Q: The target is a YheU family protein from Bdellovibrio, possibly just one domain of it: MASEKRIALTNFVEIPMTALSDSILSGFIESFVRHHYPSSSESILIQKAIEVRTEIQNKELLIYFDLSDDTVHLIRAAKAYKKAL

The starting binder is a nanobody, numbered sequentially along its chain: QVQLQESGGGLVQAGGSLRLSCAGSGRFDDIAAMAWFRQAPGKEREFVSSIFVGDGATVYRDSVKGRFTIARDNAANAVYLQMNSLKPEDTAVYYCAAIDLIRSRVYWGQGTQVTVSS

Predicted complex (target, then binder):
């Protein structure tokens, strides 16, 4: 879905950064930037990875895993909400 | 790469207890969380509980808080769901899930039936 609207997250799992080891977090960030910037040089990928890590550390981006289609989402905190379970 | 096998389901009277087990095999290095979901006939699959591998934090669906307990065996790649004070509304197929954040993949078990009679 290409929509920018906030959505109900009934099939999502929020994965807090504090619940991840450094190796899993680093591996996730590397995989994410390579998927989203596949034509970029290594130096650009490194810069993108630093930006993504900083935004996650600052809680500007949140990690949500969508169990309906096995996709991961980095969602701006201002656009996200969590449905009560 | 990861395979999950649930067990422990069955028929139980309301107010009773069951303990579900989920045994994992394969490579668990990249698994960030393990979880239980359930699906009743004619309903959408719904979250029950999760446990995060890195810090052991747990999350529960509101309707099961205080009745269900999720636990993980650190050495065995296994997760358990202790279900107490069972209600007919808990009747469902229960599924174990393992979340691989790096590969963006969920591994699902085959499910185990829980039936709670009144």
């Amino acid at each position: 879905m290409a929509s920018e609207k906030r959505i109900a997250l009934t099939n999502f799992v929020e994965i807090p950064m504090t619940a991840l080891s450094d190796s899993i977090l680093s591996g996730f960030i590397e995989s994410f930037v390579r998927h989203h910037y596949p034509s970029s040089s290594e130096s650009i990928l490194i810069q993108k990875a630093i930006e993504v890590r900083t935004e996650i550390q600052n809680k500007e981006l949140l990690i949500y895993f969508d169990l309906s289609d096995d996709t991961v989402h980095l969602i701006r905190a201002a656009k996200a909400y969590k449905k009560a379970l | 790469q990861v395979q999950l096998q649930e067990s422990g389901g069955g028929l139980v009277q309301a107010g009773g207890s069951l303990r579900l087990s989920c045994a994992g095999s394969g490579r668990f290095d990249d698994i960030a969380a393990m979880a239980w979901f359930r699906q009743a006939p004619g309903k959408e699959r719904e979250f029950v509980s999760s446990i995060f591998v890195g810090d052991g934090a747990t999350v529960y669906r509101d309707s099961v808080k205080g009745r269900f307990t999720i636990a993980r065996d650190n050495a065995a790649n296994a997760v358990y769901l202790q279900m107490n004070s069972l209600k007919p509304e808990d009747t469902a197929v229960y599924y174990c899930a393992a979340i691989d954040l790096i590969r963006s993949r969920v591994y699902w078990g085959q499910g185990t039936q829980v039936t709670v009679s009144s």

Where does it sit?

A: The binder's CDR3 loop lies across a largely hydrophobic patch that includes the target's Ile15, Leu20, Phe28, Phe65 and Val72. CDR2 meets target Pro16 and Ala19, and the framework covers target Leu67. All structures here are computed, and the binding verdicts are drawn from them, not from measurement.

Q: The first candidate makes three swaps in the binder: D29Y and D30N in CDR1, and I99R in CDR3. How does it fare?

A: It is predicted to bind more weakly, and its placement is uncertain. Both original aspartates only graze target Ile24, while binder Ile99 rests against target Val13 and Phe65. A charge may suit that greasy spot poorly, but the swaps cannot be separated.

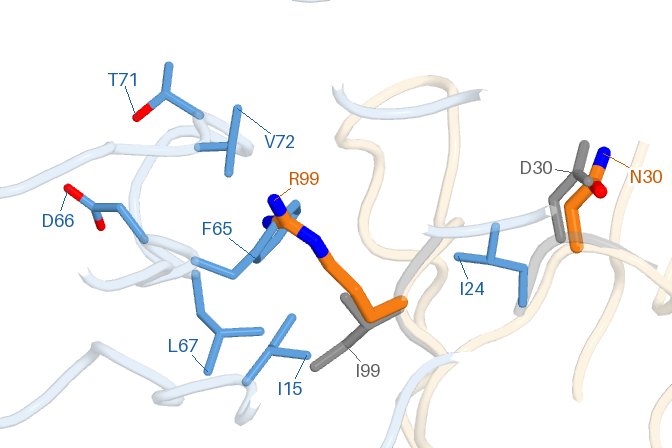
I99R and D30N, overlaid on the parent's pose near target Ile24 and Phe65, with old side chains gray, new ones orange and target residues blue. Only one of the repeated predictions is pictured each time, with dashes for its possible hydrogen bonds; the discussion ignores those that don't recur across predictions.

Q: What about F52Y and D55N in CDR2, with S104R in CDR3?

A: Predicted binding is improved, and this becomes the parent, the design that further swaps build on. Binder Tyr52 keeps the phenylalanine's contacts with target Ile15, Pro16 and Ala19, and Asn55 adds a hydrogen bond to the target's Thr18 backbone. Binder Arg104 gives up serine's bonds to the target backbone at Asp70 and Val72, reaching instead to Phe28 and hydrogen-bonding with Ser31 and His35. For now the three share the credit.

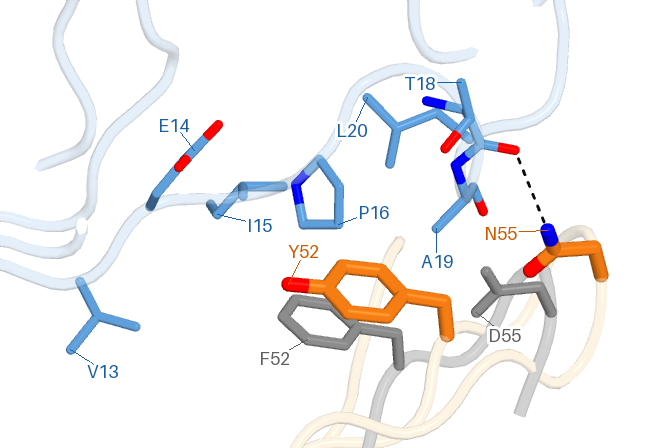
F52Y and D55N beside target Ile15, Pro16, Thr18 and Ala19.

Q: And Y52D?

A: The swap is predicted to be damaging. The ring's contacts with target Ile15, Pro16 and Ala19 vanish, and the binder shifts, with aspartate bonding to target Ser21 and Ser23. These polar contacts apparently cannot replace the ring.

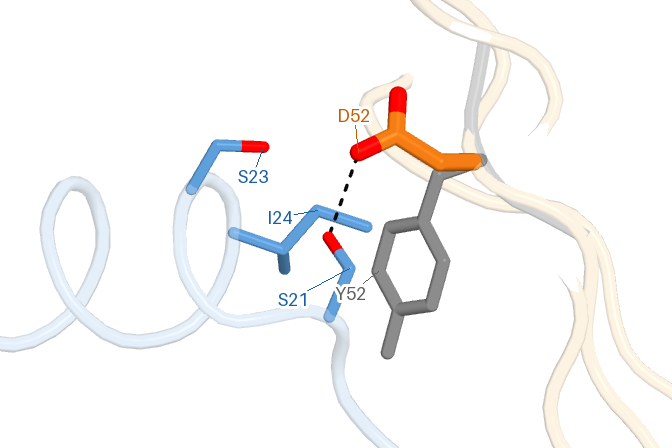
Y52D near target Ser21, Ser23 and Ile24, with the old binder laid onto the new pose.

Q: What does L101I do in CDR3?

A: Predicted binding is reduced, with no dependable pose. Binder Leu101 nestles among target Ile15, Leu20, Ile24, Phe28 and Val72. Isoleucine is similarly greasy but branches nearer the backbone, so shape probably matters here.

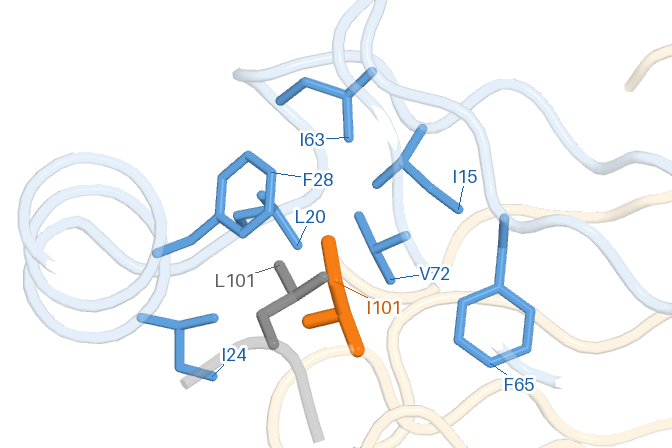
L101I among target Ile15, Leu20, Ile24, Phe28 and Val72.

Q: How about Y52H?

A: This candidate is predicted to bind much more weakly and cannot be placed reliably. Histidine's smaller, more polar ring may be a poor cover for the target's nonpolar Ile15, Pro16 and Ala19.

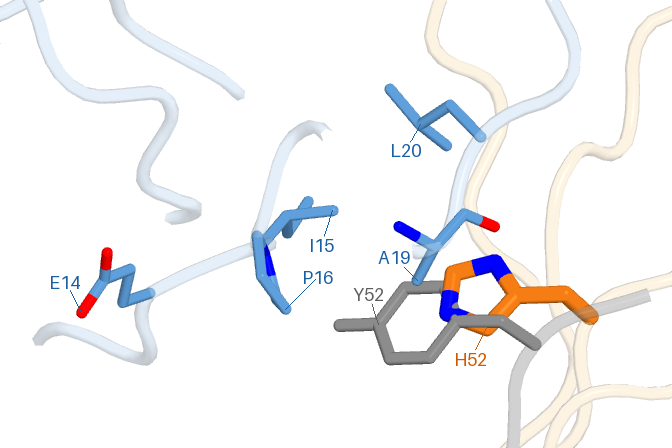
Y52H beside target Ile15, Pro16 and Ala19.

Q: And L101P, R104G and V106Q together, all in CDR3?

A: Predicted binding is sharply reduced, leaving no clear pose. The swaps remove the leucine from its hydrophobic cluster, the arginine from the target helix, and the valine from target Phe65. Proline and glycine could also reshape the loop, so no single cause stands out.

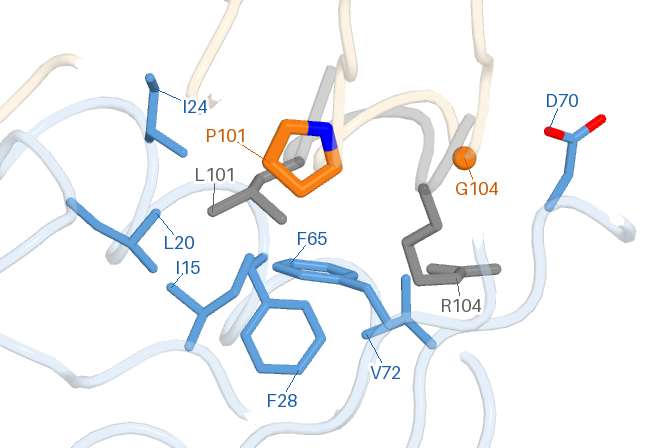
L101P and R104G near target Leu20, Phe28 and Val72.

Q: What happens with V106W alone?

A: It is predicted to bind more weakly. Tryptophan keeps valine's contact with target Phe65 and adds Asp70, but binder Arg104 loses its bond to target Ser31, and binder Trp108 leaves target Phe65. The bulk seems to disturb its neighbours.

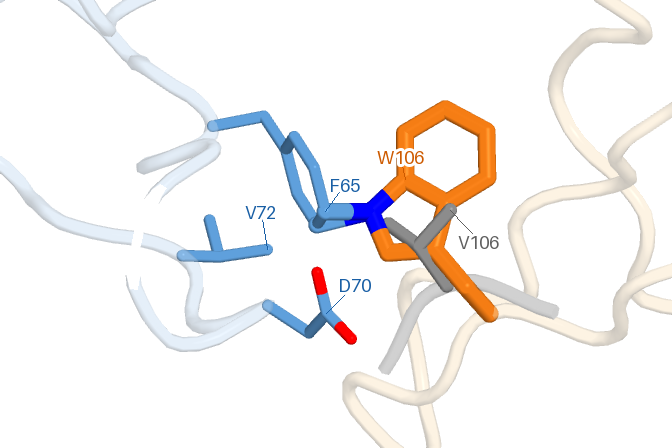
V106W beside target Phe65 and Asp70.

Q: What about V59E in CDR2, with R104Y and V106H?

A: The combination is predicted to be highly damaging, and its position on the target is unresolved. Binder Val59 has no consistent target contact, so suspicion falls on losing the arginine's hydrogen bonds or crowding target Phe65, though neither is isolated.

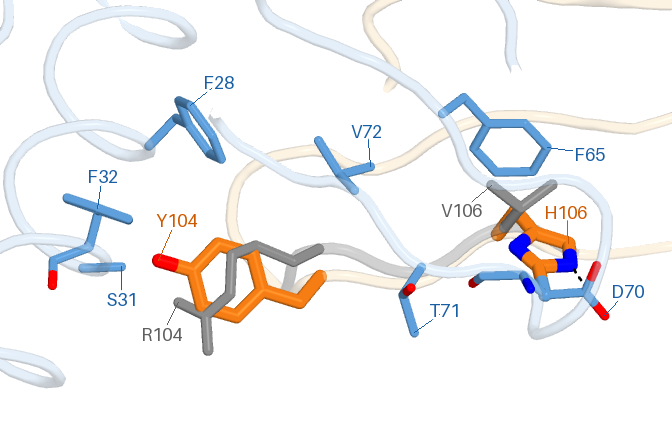
R104Y and V106H near target Phe28, Ser31 and Phe65.

Q: And A32W in CDR1?

A: Predicted binding is greatly reduced, and no convincing complex emerges. Binder Ala32 just brushes target Leu20 and Ile24, and there may be no room for tryptophan.

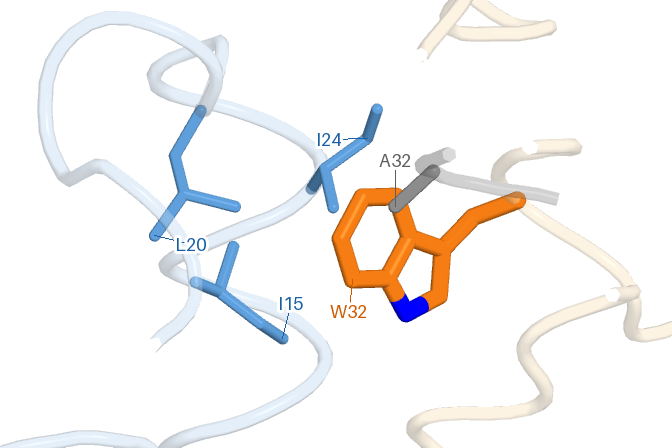
A32W near target Leu20 and Ile24.

Q: How does Y52K fare?

A: It is predicted to bind far more weakly, without a trustworthy pose. A flexible, charged lysine presumably cannot reproduce the ring's broad contact with target Ile15, Pro16 and Ala19.

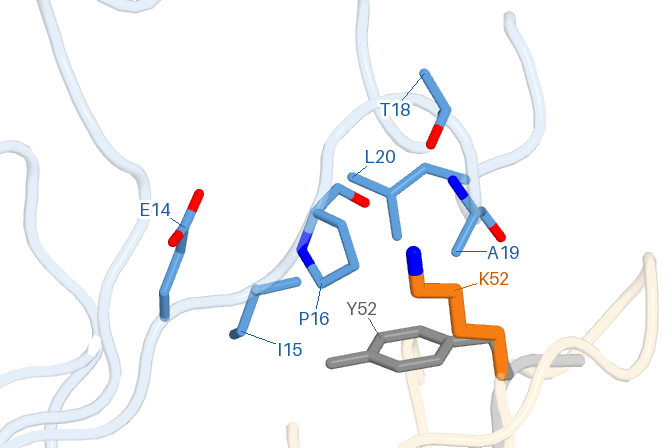
Y52K overlaid on the parent's pose near target Ile15, Pro16 and Ala19.

Q: And V106A?

A: This swap is predicted to be strongly advantageous, making a new parent. Alanine still touches target Phe65, and its backbone now hydrogen-bonds with that of target Asp70. Binder Ile99 also regains target Phe65. Given the tryptophan result, a small side chain probably lets the loop settle closer.

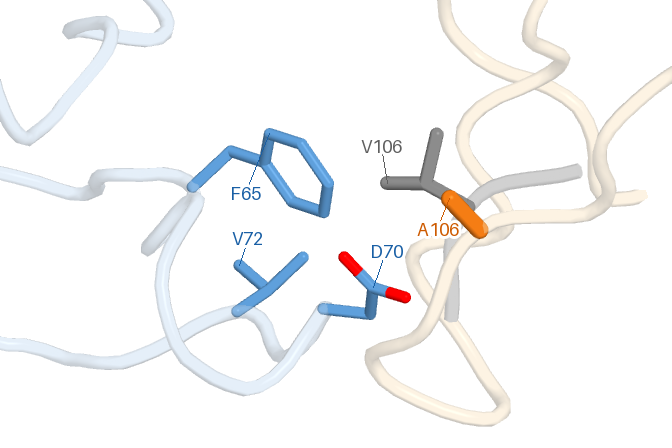
V106A beside target Phe65, Asp70 and Val72.

Q: On that parent, what do A32V, L101E and R104K do?

A: Predicted binding is greatly reduced, and the pose is in doubt. Burying glutamate among the leucine's hydrophobic partners is a likely cost. However, valine adds bulk near target Leu20 and Ile24, and lysine may not match arginine's contacts along the helix, so blame stays open.

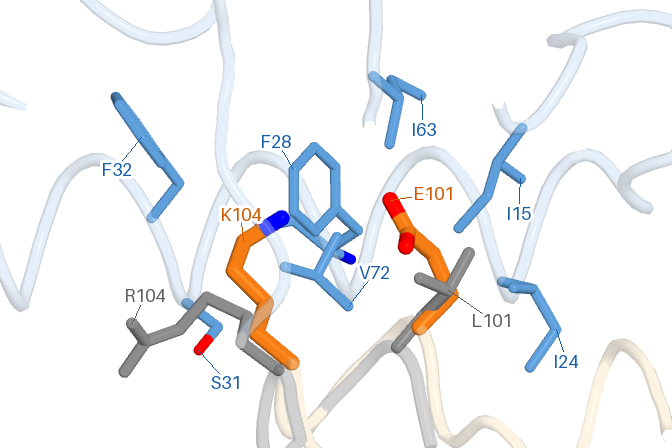
R104K and L101E overlaid on the parent's pose near target Ile24, Phe28, Ser31 and Val72.

Q: What about Y52K, now that the binder has Ala106?

A: Again it is predicted to bind far more weakly, with no reliable placement. In this parent, Tyr52 also hydrogen-bonds to the target's Glu14 backbone. The gain in CDR3 does not appear to make the ring dispensable.

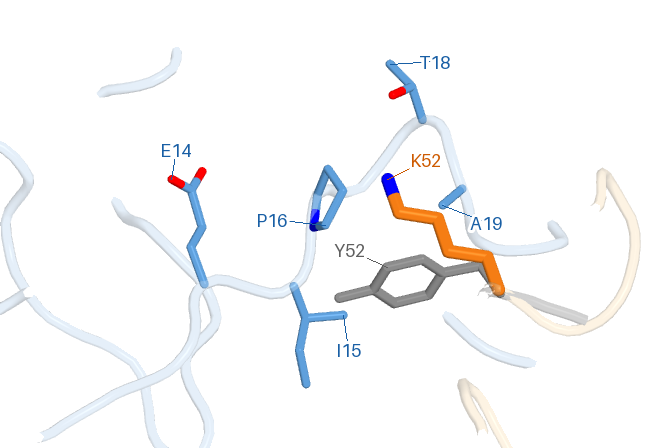
Y52K overlaid on the parent's pose near target Glu14, Ile15 and Pro16.

Q: And R104S, restoring the starting residue?

A: Predicted binding is reduced. Here arginine lies along target Phe28, Ser31, Phe32, His35 and Val72, bonding to Ser31 and the Val72 backbone. Serine offers only a bond to the target's Asp70 backbone, and the pose shifts. This single swap supports a contribution from arginine itself.

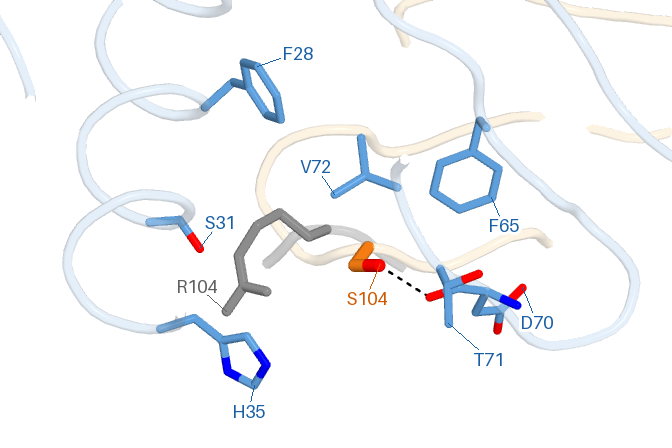
R104S near target Phe28, Ser31, His35 and Asp70.

Q: What does A57L do in CDR2?

A: The candidate is predicted to bind more tightly and becomes the parent. Alanine makes no consistent target contact, whereas leucine reaches target Pro16 and Ala19, plausibly extending the nonpolar surface that binder Tyr52 covers.

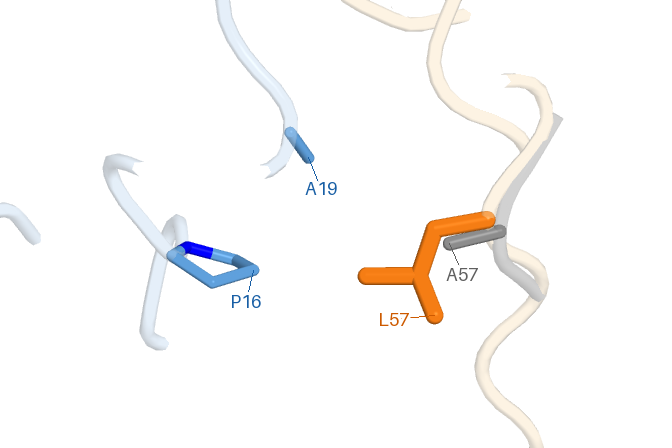
A57L beside target Pro16 and Ala19.

Q: How about N55T, R104H and R105Y together?

A: They are predicted to be damaging. Threonine moves the binder's hydrogen bond from the backbone of target Thr18 to that of Ala19. Histidine keeps most of arginine's contacts but misses target His35, and position 105 only skims the target either way. Binder Ile99 also loses target Phe65, and binder Leu101 loses target Ile15. The cost may be spread over several changes.

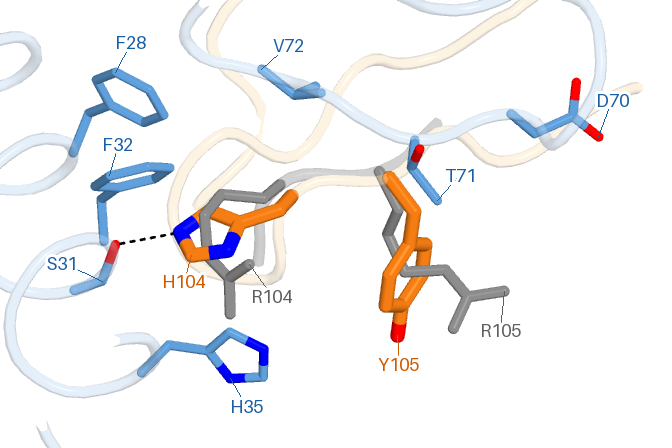
R104H and R105Y near target Phe28, Ser31, His35 and Thr71.

Q: And L101I on this parent?

A: It is predicted to bind much more weakly. Isoleucine keeps target Leu20 and Phe28 and gains Ile63, but loses Ile15, Ile24 and Val72. Binder Arg104 also loses its bond to target Ser31. Again, the cluster seems to favor leucine's shape.

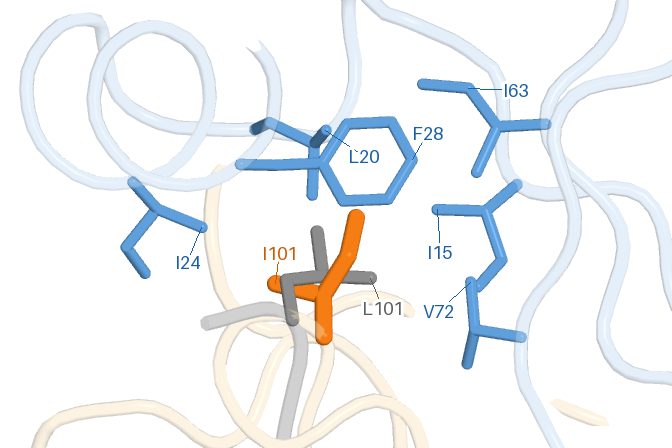
L101I among target Ile15, Leu20, Phe28, Ile63 and Val72.

Q: What about V53F in CDR2?

A: Predicted binding is essentially unchanged, so the parent stays. Neither side chain makes steady contact with the target. A backbone bond appears between binder Gly54 and target Ala19, without evident benefit.

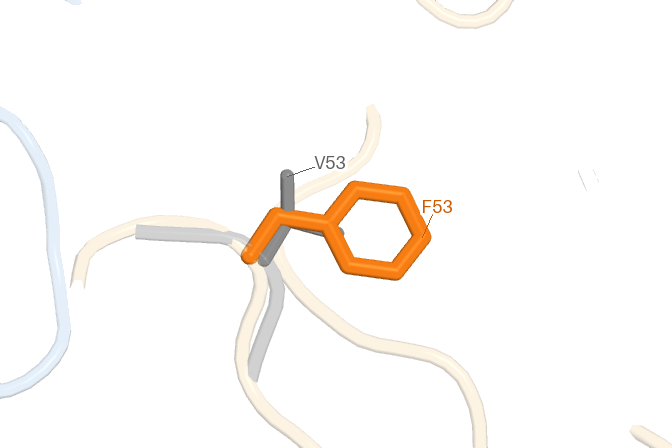
V53F, with no target residue close enough to be drawn.

Q: And Y52F?

A: Predicted binding is reduced. Phenylalanine touches the same target Ile15, Pro16 and Ala19, although binder Leu57 loses target Ala19. Tyrosine's hydroxyl may help position the loop, but the contacts do not fully explain the difference.

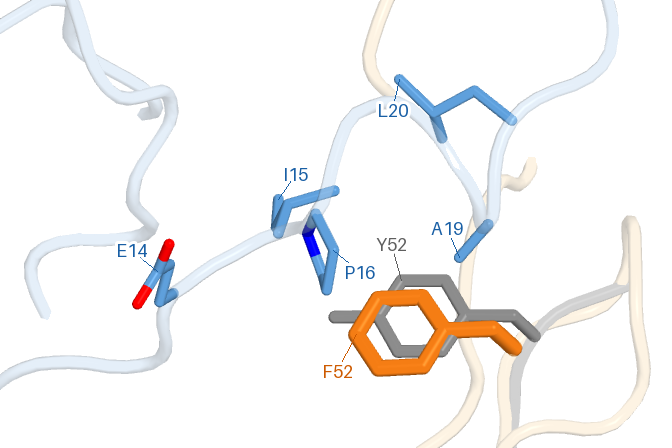
Y52F beside target Ile15, Pro16 and Ala19.

Q: Which design is best overall?

A: The one carrying F52Y, D55N, A57L, S104R and V106A. It is predicted to bind far more tightly than the start, with a confidently modelled interface: QVQLQESGGGLVQAGGSLRLSCAGSGRFDDIAAMAWFRQAPGKEREFVSSIYVGNGLTVYRDSVKGRFTIARDNAANAVYLQMNSLKPEDTAVYYCAAIDLIRRRAYWGQGTQVTVSS

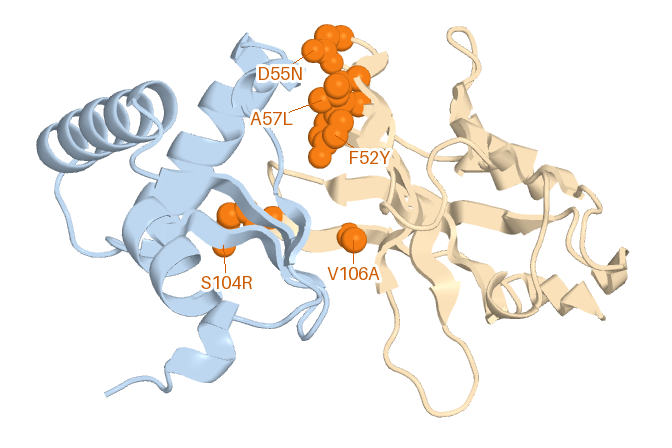
The final complex, with the target pale blue, the binder pale orange and side chains that differ from the start as orange spheres.

Q: What does this target want from a binder?

A: In CDR3, the predictions favor Leu101 filling the target's hydrophobic cluster around Leu20 and Phe28, a long Arg104 lying along the helix and bonding to target Ser31, and a small Ala106 beside target Phe65. In CDR2, they favor Tyr52 and Leu57 covering target Pro16 and Ala19. Binder Asn55 bonds to the target backbone nearby, though its own value is never isolated. The binder's framework residues Phe37, Arg45, Phe47 and Trp108 complete the interface over target Val13, Phe65 and Leu67.

The predictions argue against tryptophan at binder positions 32 and 106, charged residues or histidine at 52, serine at 104, and even a change as mild as isoleucine at 101.